Researcher: The target is a CAP domain-containing protein: MGCFFPSYADEVQDLTTLLNAERKAKGRKVLRVSDTLNVIAQKHAEDMVANGYFSHTGRDGSTLGKRMKRQGYKFCYAAENIASGQKTPEETMSSWRNSPGHNKNNLSRKSTEVGAGFAGQSMWVLVFGKPC

The starting nanobody, numbered sequentially along its chain, is: QVQLVESGGGLVQAGGSLRLSCAASGSISSNDIVGWYRQAPGKQRELVATIFGGGWTTYADSVKGRFTISRDNAKNTVYLQMNSLKPEDTAVYYCRHLRVINDGYTEYWGQGTQVTVSS

Here is the predicted structure of the unmutated complex.
């Protein structure tokens, strides 16, 4: 892709590509990128940027599960990684790799799908899911 | 273990300017998410401006174009430049640091500085 106008779609795609490369290297199945989980992740990234906070709990008090249900995603497994301050997908994956809780989510055998969000040039969200 | 001290408040006539400072003592990170909030008597505290670790900034609609948040990491200080002040900007202004760590965060608040804008 040769463009002068980078977009958040590029960062989102790169993040999930890097995630799946790490999963494959560790003997995990790659995760399918879900349009629904992308929407969920992107909305949360945007909410945190717009409202100046950093939490798995949304500004309205919503949990990840509630946000997923609002988008019609019926899940048997769900997890979320968030990061703030990293400027590239590579930095973000490295930070999560070096954090045991985040790395556990990245490599979980329970997930089958993933979505990513990126906002404010430094707010990153991965949402992991397994539909029922 | 982190203390935040706001300064730069005061009394100013409408149309005037003030620069607020939020100086941090103790261990802070350049990746902290820093917000300025304000609270007028009888009102809820509201977010005014945020600066993220990557330098991205956001503003409440009521202050866009008049207020500018900035950060000097070498001095562990975040500023709020307030121009074209209006009486409705009268409030106690607080800074808040979110220290982002791994799966969580720690939140620190300053004691606040009064801004009074007279007509």
């Amino acid at each position: 892709m040769g463009c002068f106008f980078p977009s958040y779609a590029d960062e989102v795609q790169d993040l999930t590509t890097l995630l799946n490369a790490e999963r494959k290297a560790k003997g995990r199945k790659v995760l399918r990128v879900s349009d629904t989980l992308n929407v969920i992740a992107q909305k949360h990234a945007e909410d945190m940027v717009a409202n100046g906070y950093f939490s798995h709990t949304g500004r309205d008090g919503s949990t990840l599960g509630k946000r997923m249900k609002r988008q019609g995603y019926k899940f048997c497994y769900a997890a979320e990684n968030i990061a703030s301050g990293q400027k590239t997908p590579e930095e973000t994956m490295s930070s999560w790799r070096n954090s045991p809780g985040h790395n556990k989510n990245n490599l979980s055998r329970k997930s089958t799908e993933v979505g990513a969000g990126f906002a404010g040039q430094s707010m990153w969200v991965l949402v992991f899911g397994k539909p029922c | 273990q982190v203390q935040l001290v706001e300064s730069g408040g005061g009394l100013v006539q409408a149309g005037g300017s003030l620069r607020l400072s939020c100086a941090a003592s103790g261990s802070i990170s350049s990746n902290d998410i820093v917000g300025w909030y304000r609270q007028a008597p009888g009102k809820q505290r509201e977010l005014v401006a945020t600066i993220f670790g990557g330098g991205w900034t956001t503003y409440a609609d009521s202050v866009k174009g008049r207020f500018t948040i900035s950060r000097d990491n070498a001095k562990n200080t975040v500023y709020l430049q307030m121009n074209s002040l209006k009486p409705e900007d009268t409030a106690v202004y607080y800074c808040r640091h979110l220290r982002v760590i791994n799966d969580g965060y720690t939140e620190y608040w300053g004691q606040g500085t009064q801004v009074t804008v007279s007509s």

Modeller: All the structures and binding effects we discuss are computed, and none is measured.

Researcher: The first candidate is I33V, in the binder's CDR1. What happens?

Modeller: Ile33 rests against the target's Phe54. With valine, computed binding goes down sharply, and the nanobody has no reliable placement. Valine is one carbon smaller, so in this arrangement it may fall short of the aromatic ring.

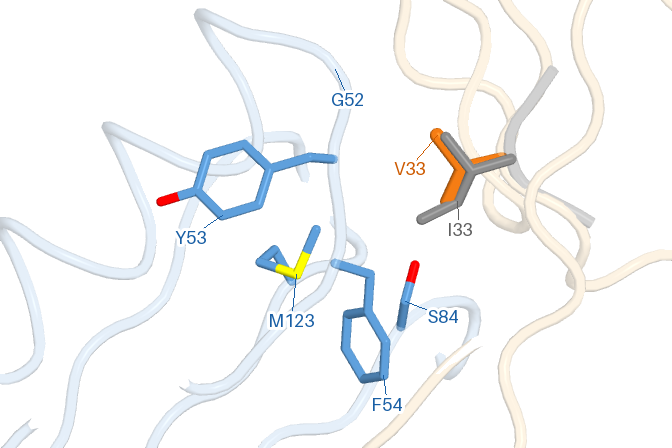
I33V, with the old side chain in gray, the new one in orange, and target residues including Tyr53 and Phe54 in blue. These views use one predicted model apiece and draw its polar contacts as dashes; only those that persist from model to model count as bonds in the text.

Researcher: What about a larger residue there, I33F?

Modeller: This replaces the same contact with target Phe54, and the candidate is a far poorer predicted binder. No convincing complex forms, perhaps because a rigid ring is too bulky for the space.

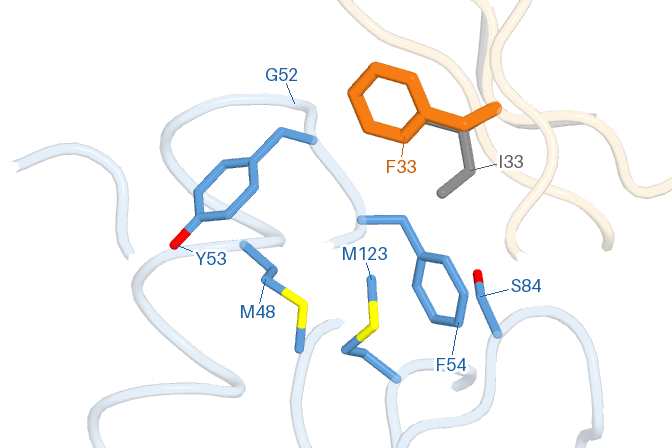
I33F laid onto the earlier pose, with target residues including Met48, Phe54 and Met123.

Researcher: And G104E, in CDR3?

Modeller: Gly104 only grazes target Phe54. The mutation comes out behind in the prediction, and the binding position becomes uncertain. The loop may accommodate a long side chain poorly, though so faint a contact explains little.

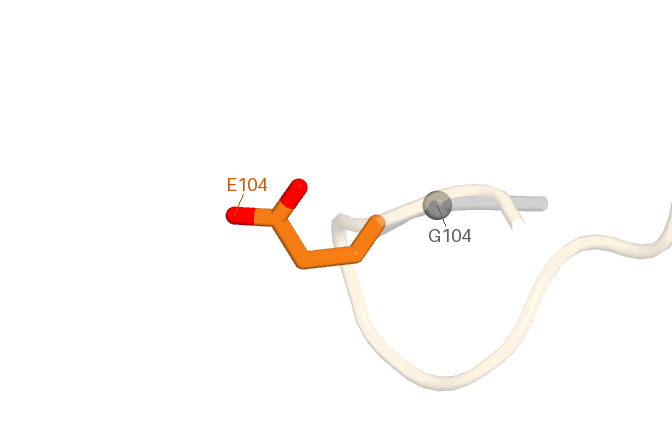
G104E, with no target residue near enough to draw.

Researcher: How does T106I fare, further along that loop?

Modeller: Thr106 has no lasting contact with the target. Computed binding goes up, so T106I enters the working design. Isoleucine makes no steady contact either, and binder Leu98 stops packing against target Phe54. The contacts don't explain the gain.

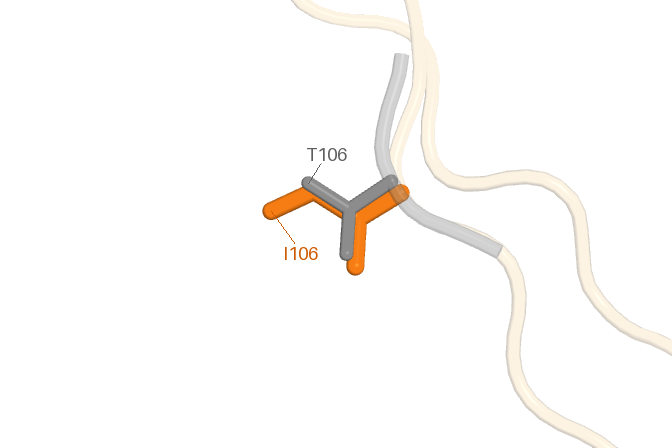
T106I, with no target residue within drawing range.

Researcher: With that in place, what does G104D do?

Modeller: Gly104 still just brushes target Phe54. The candidate comes out about level in the prediction, and glycine stays. Aspartate touches the ring just as lightly. Negative charge alone therefore seems unlikely to explain the glutamate result, although the background has also changed.

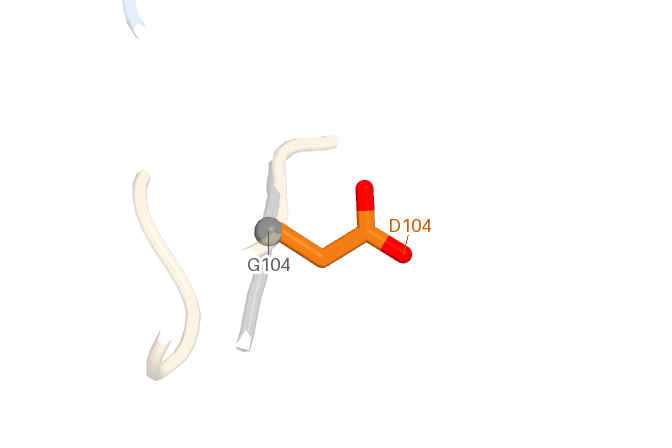
G104D, with no target residue close enough to show.

Researcher: What about G53P, in CDR2?

Modeller: Binder Gly53 makes only glancing contact with target Ser122. The proline version is a better predicted binder and becomes the working design. Pro53 lies against target Gly85, and its backbone hydrogen-bonds to Ser122. Its ring adds a compact packing surface and restricts the backbone, which may hold the loop in a useful shape.

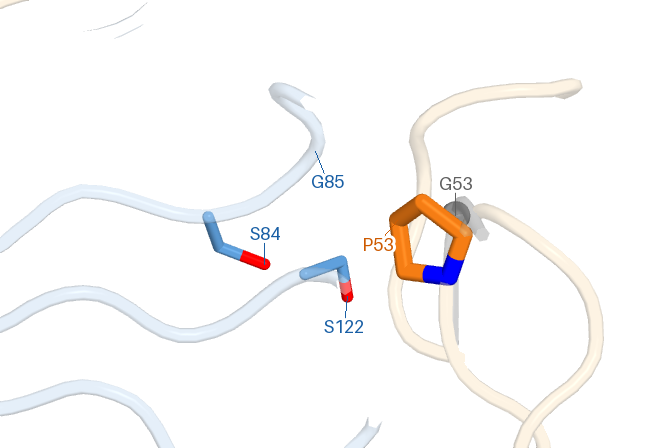
G53P with target Ser84, Gly85 and Ser122.

Researcher: Staying in CDR2, how does T58N do?

Modeller: Thr58 sits against Val49, on a target helix. Computed binding goes down steeply, and no dependable pose emerges. In this orientation, threonine's methyl group may supply a nonpolar contact that the asparagine amide cannot replace.

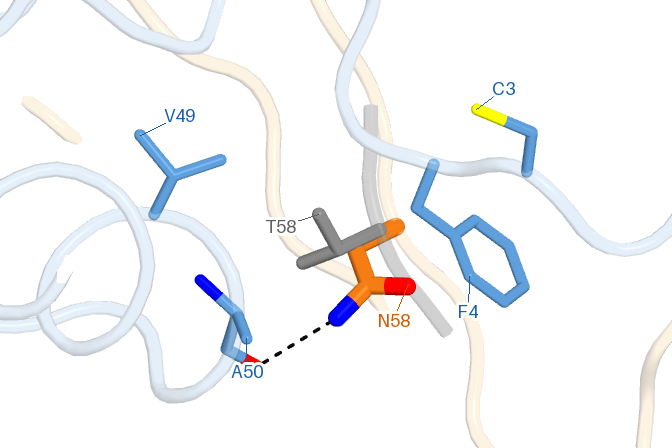
T58N with target Cys3, Phe4, Val49 and Ala50.

Researcher: And I33L?

Modeller: In the working design, Ile33 now only skims target Gly52, Tyr53, Phe54, Ser84 and Met123. Leucine comes out far behind in the prediction, leaving the complex unresolved. It matches isoleucine in size but branches further from the backbone, which suggests that shape matters here even when contact is light.

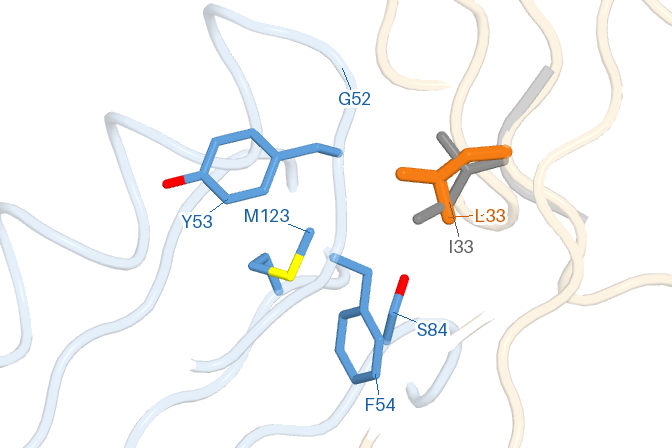
I33L with target residues including Tyr53, Phe54 and Ser84.

Researcher: What does P53F give?

Modeller: It removes the proline that meets target Gly85 and hydrogen-bonds through its backbone to Ser122. The result is a much poorer predicted binder with no trustworthy placement. Phenylalanine probably crowds this spot while also releasing the constraint on the loop.

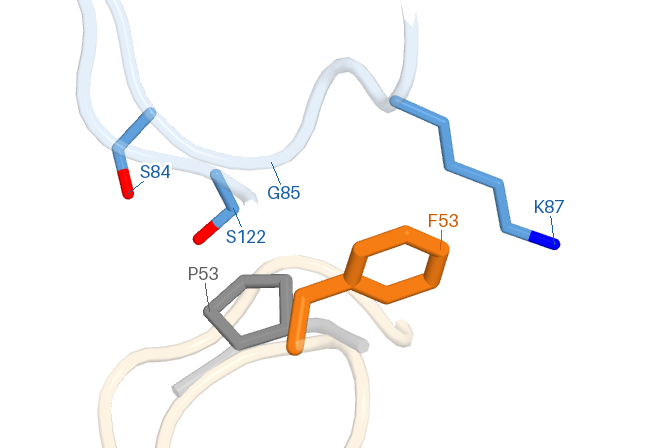
P53F with target Ser84, Gly85, Lys87 and Ser122.

Researcher: What does I33V do on the working design, which carries G53P+T106I?

Modeller: Ile33 starts with those same light contacts, including target Tyr53 and Phe54. Computed binding goes up, and the mutation is kept. The pose shifts, with Val33 settling against both aromatic residues. Binder Phe52 gains target Met48 and Gly52, while binder Pro53 gains Phe54 and gives up Gly85 and its bond to Ser122. Binder Thr58 loses its packing against target Val49.

This mutation is very costly in the starting design. Valine keeps isoleucine's branching near the backbone, and its smaller size may now permit a different fit. Pro53 could support that fit, but its role isn't separated from that of Ile106.

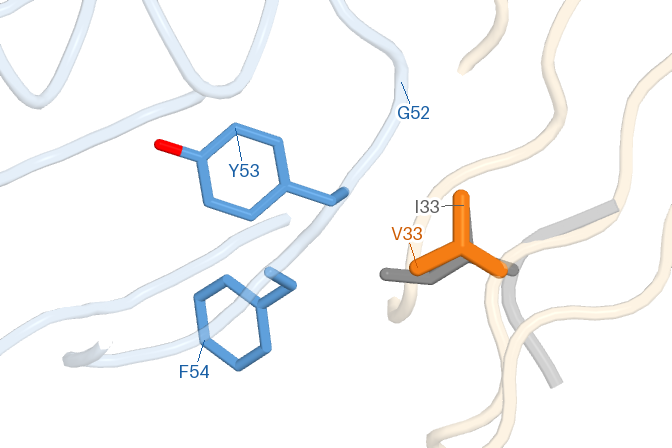
I33V with the old binder laid onto the new pose, beside target Gly52, Tyr53 and Phe54.

Researcher: How about N31I, also in CDR1?

Modeller: Asn31 has no persistent target contact in this pose. The candidate comes out behind in the prediction, so asparagine stays. Isoleucine finds no steady partner either, and the contacts offer no reason for the loss.

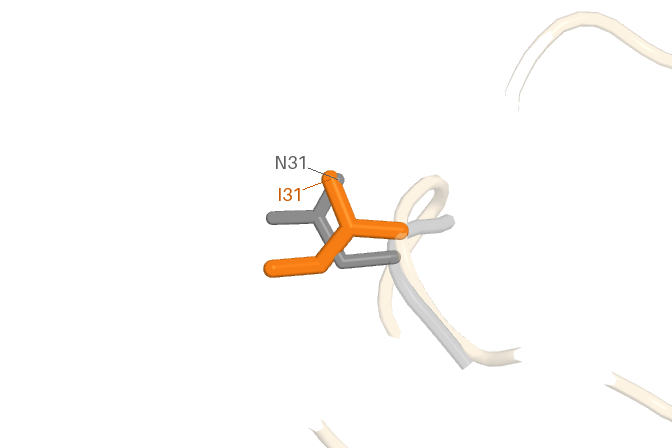
N31I, with no target residue near enough to appear.

Researcher: And W56F, in CDR2?

Modeller: Trp56 hydrogen-bonds to target Ser84 and lies across Gly85, Gly120, Ser122 and Met123. With phenylalanine, computed binding goes down heavily, and the nanobody can't be placed with confidence. The smaller ring covers less surface and lacks tryptophan's NH donor. Either loss could matter, and this mutation removes both together.

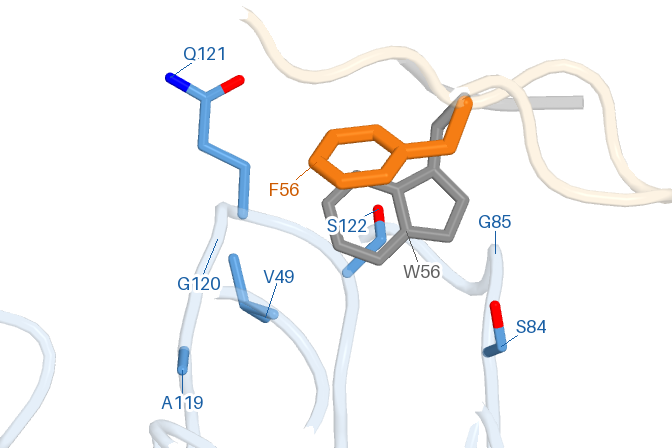
W56F laid onto the earlier pose, with target residues including Ser84, Gly85, Gly120 and Ser122.

Researcher: What happens with P53D?

Modeller: Since the shift, Pro53 nestles against target Phe54 and Ser84, with a backbone hydrogen bond to the serine. Aspartate makes a far poorer predicted binder, with no settled pose. Burying a charge beside an aromatic ring is probably costly, and proline's advantage over glycine, phenylalanine and aspartate points to a need for compactness and rigidity.

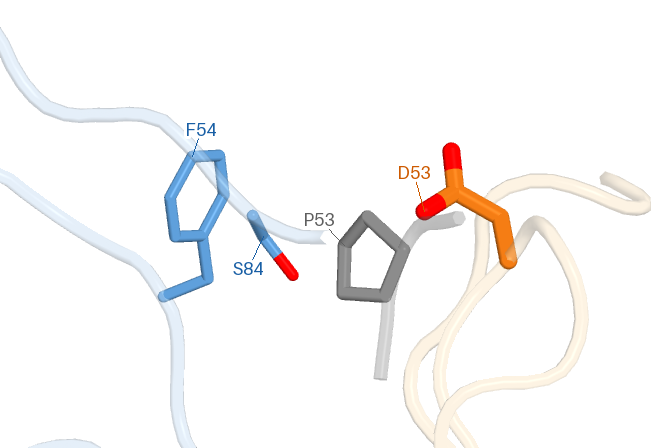
P53D laid onto the earlier pose, with target Phe54 and Ser84.

Researcher: And T58N, on the working design with I33V+G53P+T106I?

Modeller: Thr58 now hardly reaches target Val49. Asparagine comes out ahead in the prediction and is carried forward. Asn58 packs against Val49, as binder Trp56 now does too, and the backbone of binder Thr57 gains a hydrogen bond to target Gln121.

Only I33V distinguishes this candidate from the earlier T58N. The shifted pose plausibly leaves a gap that asparagine's longer reach can span, whereas threonine already fits the earlier pose.

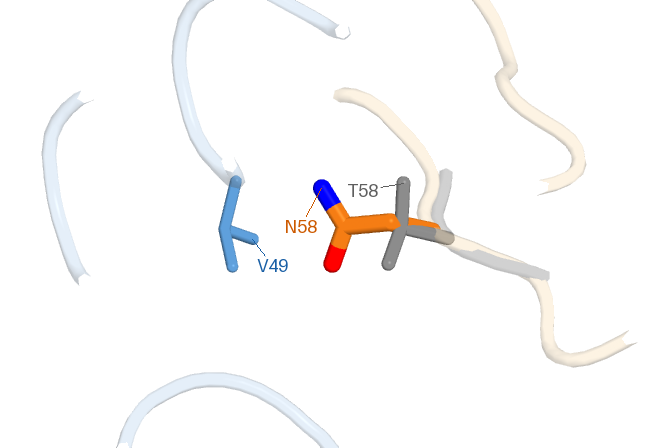
T58N with target Val49.

Researcher: What about Y105V, in CDR3?

Modeller: Tyr105 leans on target Tyr53 and Ser55 and hydrogen-bonds to Arg59. Computed binding goes down, so tyrosine is retained. Valine merely grazes target Phe54, and binder Val100 loses its packing on that ring. Valine probably lacks the reach for tyrosine's partners, and it has no hydroxyl to offer the arginine.

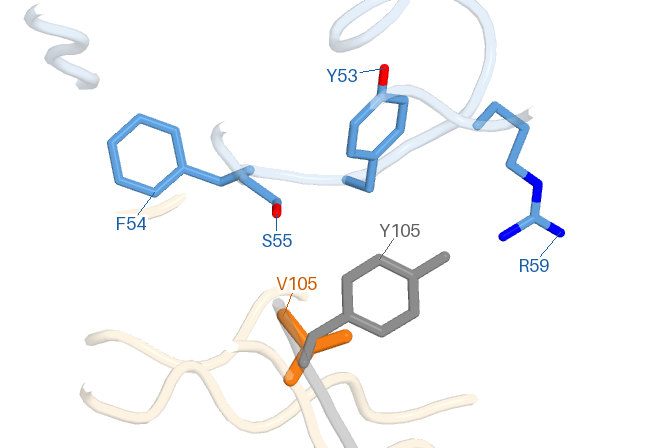
Y105V with target Tyr53, Phe54, Ser55 and Arg59.

Researcher: Which design is best overall?

Modeller: The one carrying I33V+G53P+T58N+T106I. It is a far better predicted binder than the start, and its interface is modelled with confidence.

Its sequence is: QVQLVESGGGLVQAGGSLRLSCAASGSISSNDVVGWYRQAPGKQRELVATIFPGGWTNYADSVKGRFTISRDNAKNTVYLQMNSLKPEDTAVYYCRHLRVINDGYIEYWGQGTQVTVSS

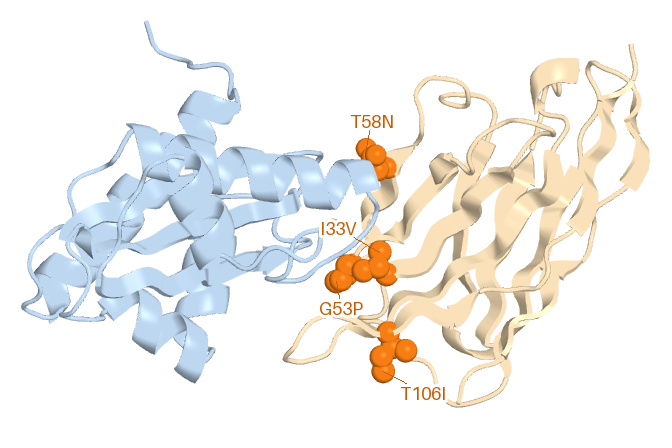
The whole final complex, with the target in pale blue, the binder in pale orange and the mutated side chains as orange spheres.

Researcher: So what does this target want from a binder?

Modeller: The predictions favor an aromatic core in CDR2. Binder Phe52 covers target Met48, Val49, Gly52 and Met123. Binder Trp56 spans target Val49 and Gly120 through Met123 and hydrogen-bonds to Ser84, a job that suits a large ring with a donor. Nearby, they favor compact binder residues: rigid Pro53 against target Phe54 and Ser84, and branched Val33 against target Tyr53. In that pose, binder Asn58 reaches target Val49.

In CDR3, Tyr105 supplies both packing and a hydrogen bond to target Arg59. Other modelled contacts are untested by mutation. Binder Leu98 and Val100 meet target Tyr53 and Phe54, and framework Leu47 meets target Asn51. Binder Glu107 forms a salt bridge with Arg59, while binder Arg96 bonds to the backbone of target Gly52 despite lying near Arg59's like charge.

The predictions disfavor leucine or phenylalanine at binder position 33, bulk or negative charge at 53, and smaller side chains at 56 and 105. They favor Val33 and Asn58 only once other mutations are present, so a side chain rejected in one design can deserve another look when the design around it changes.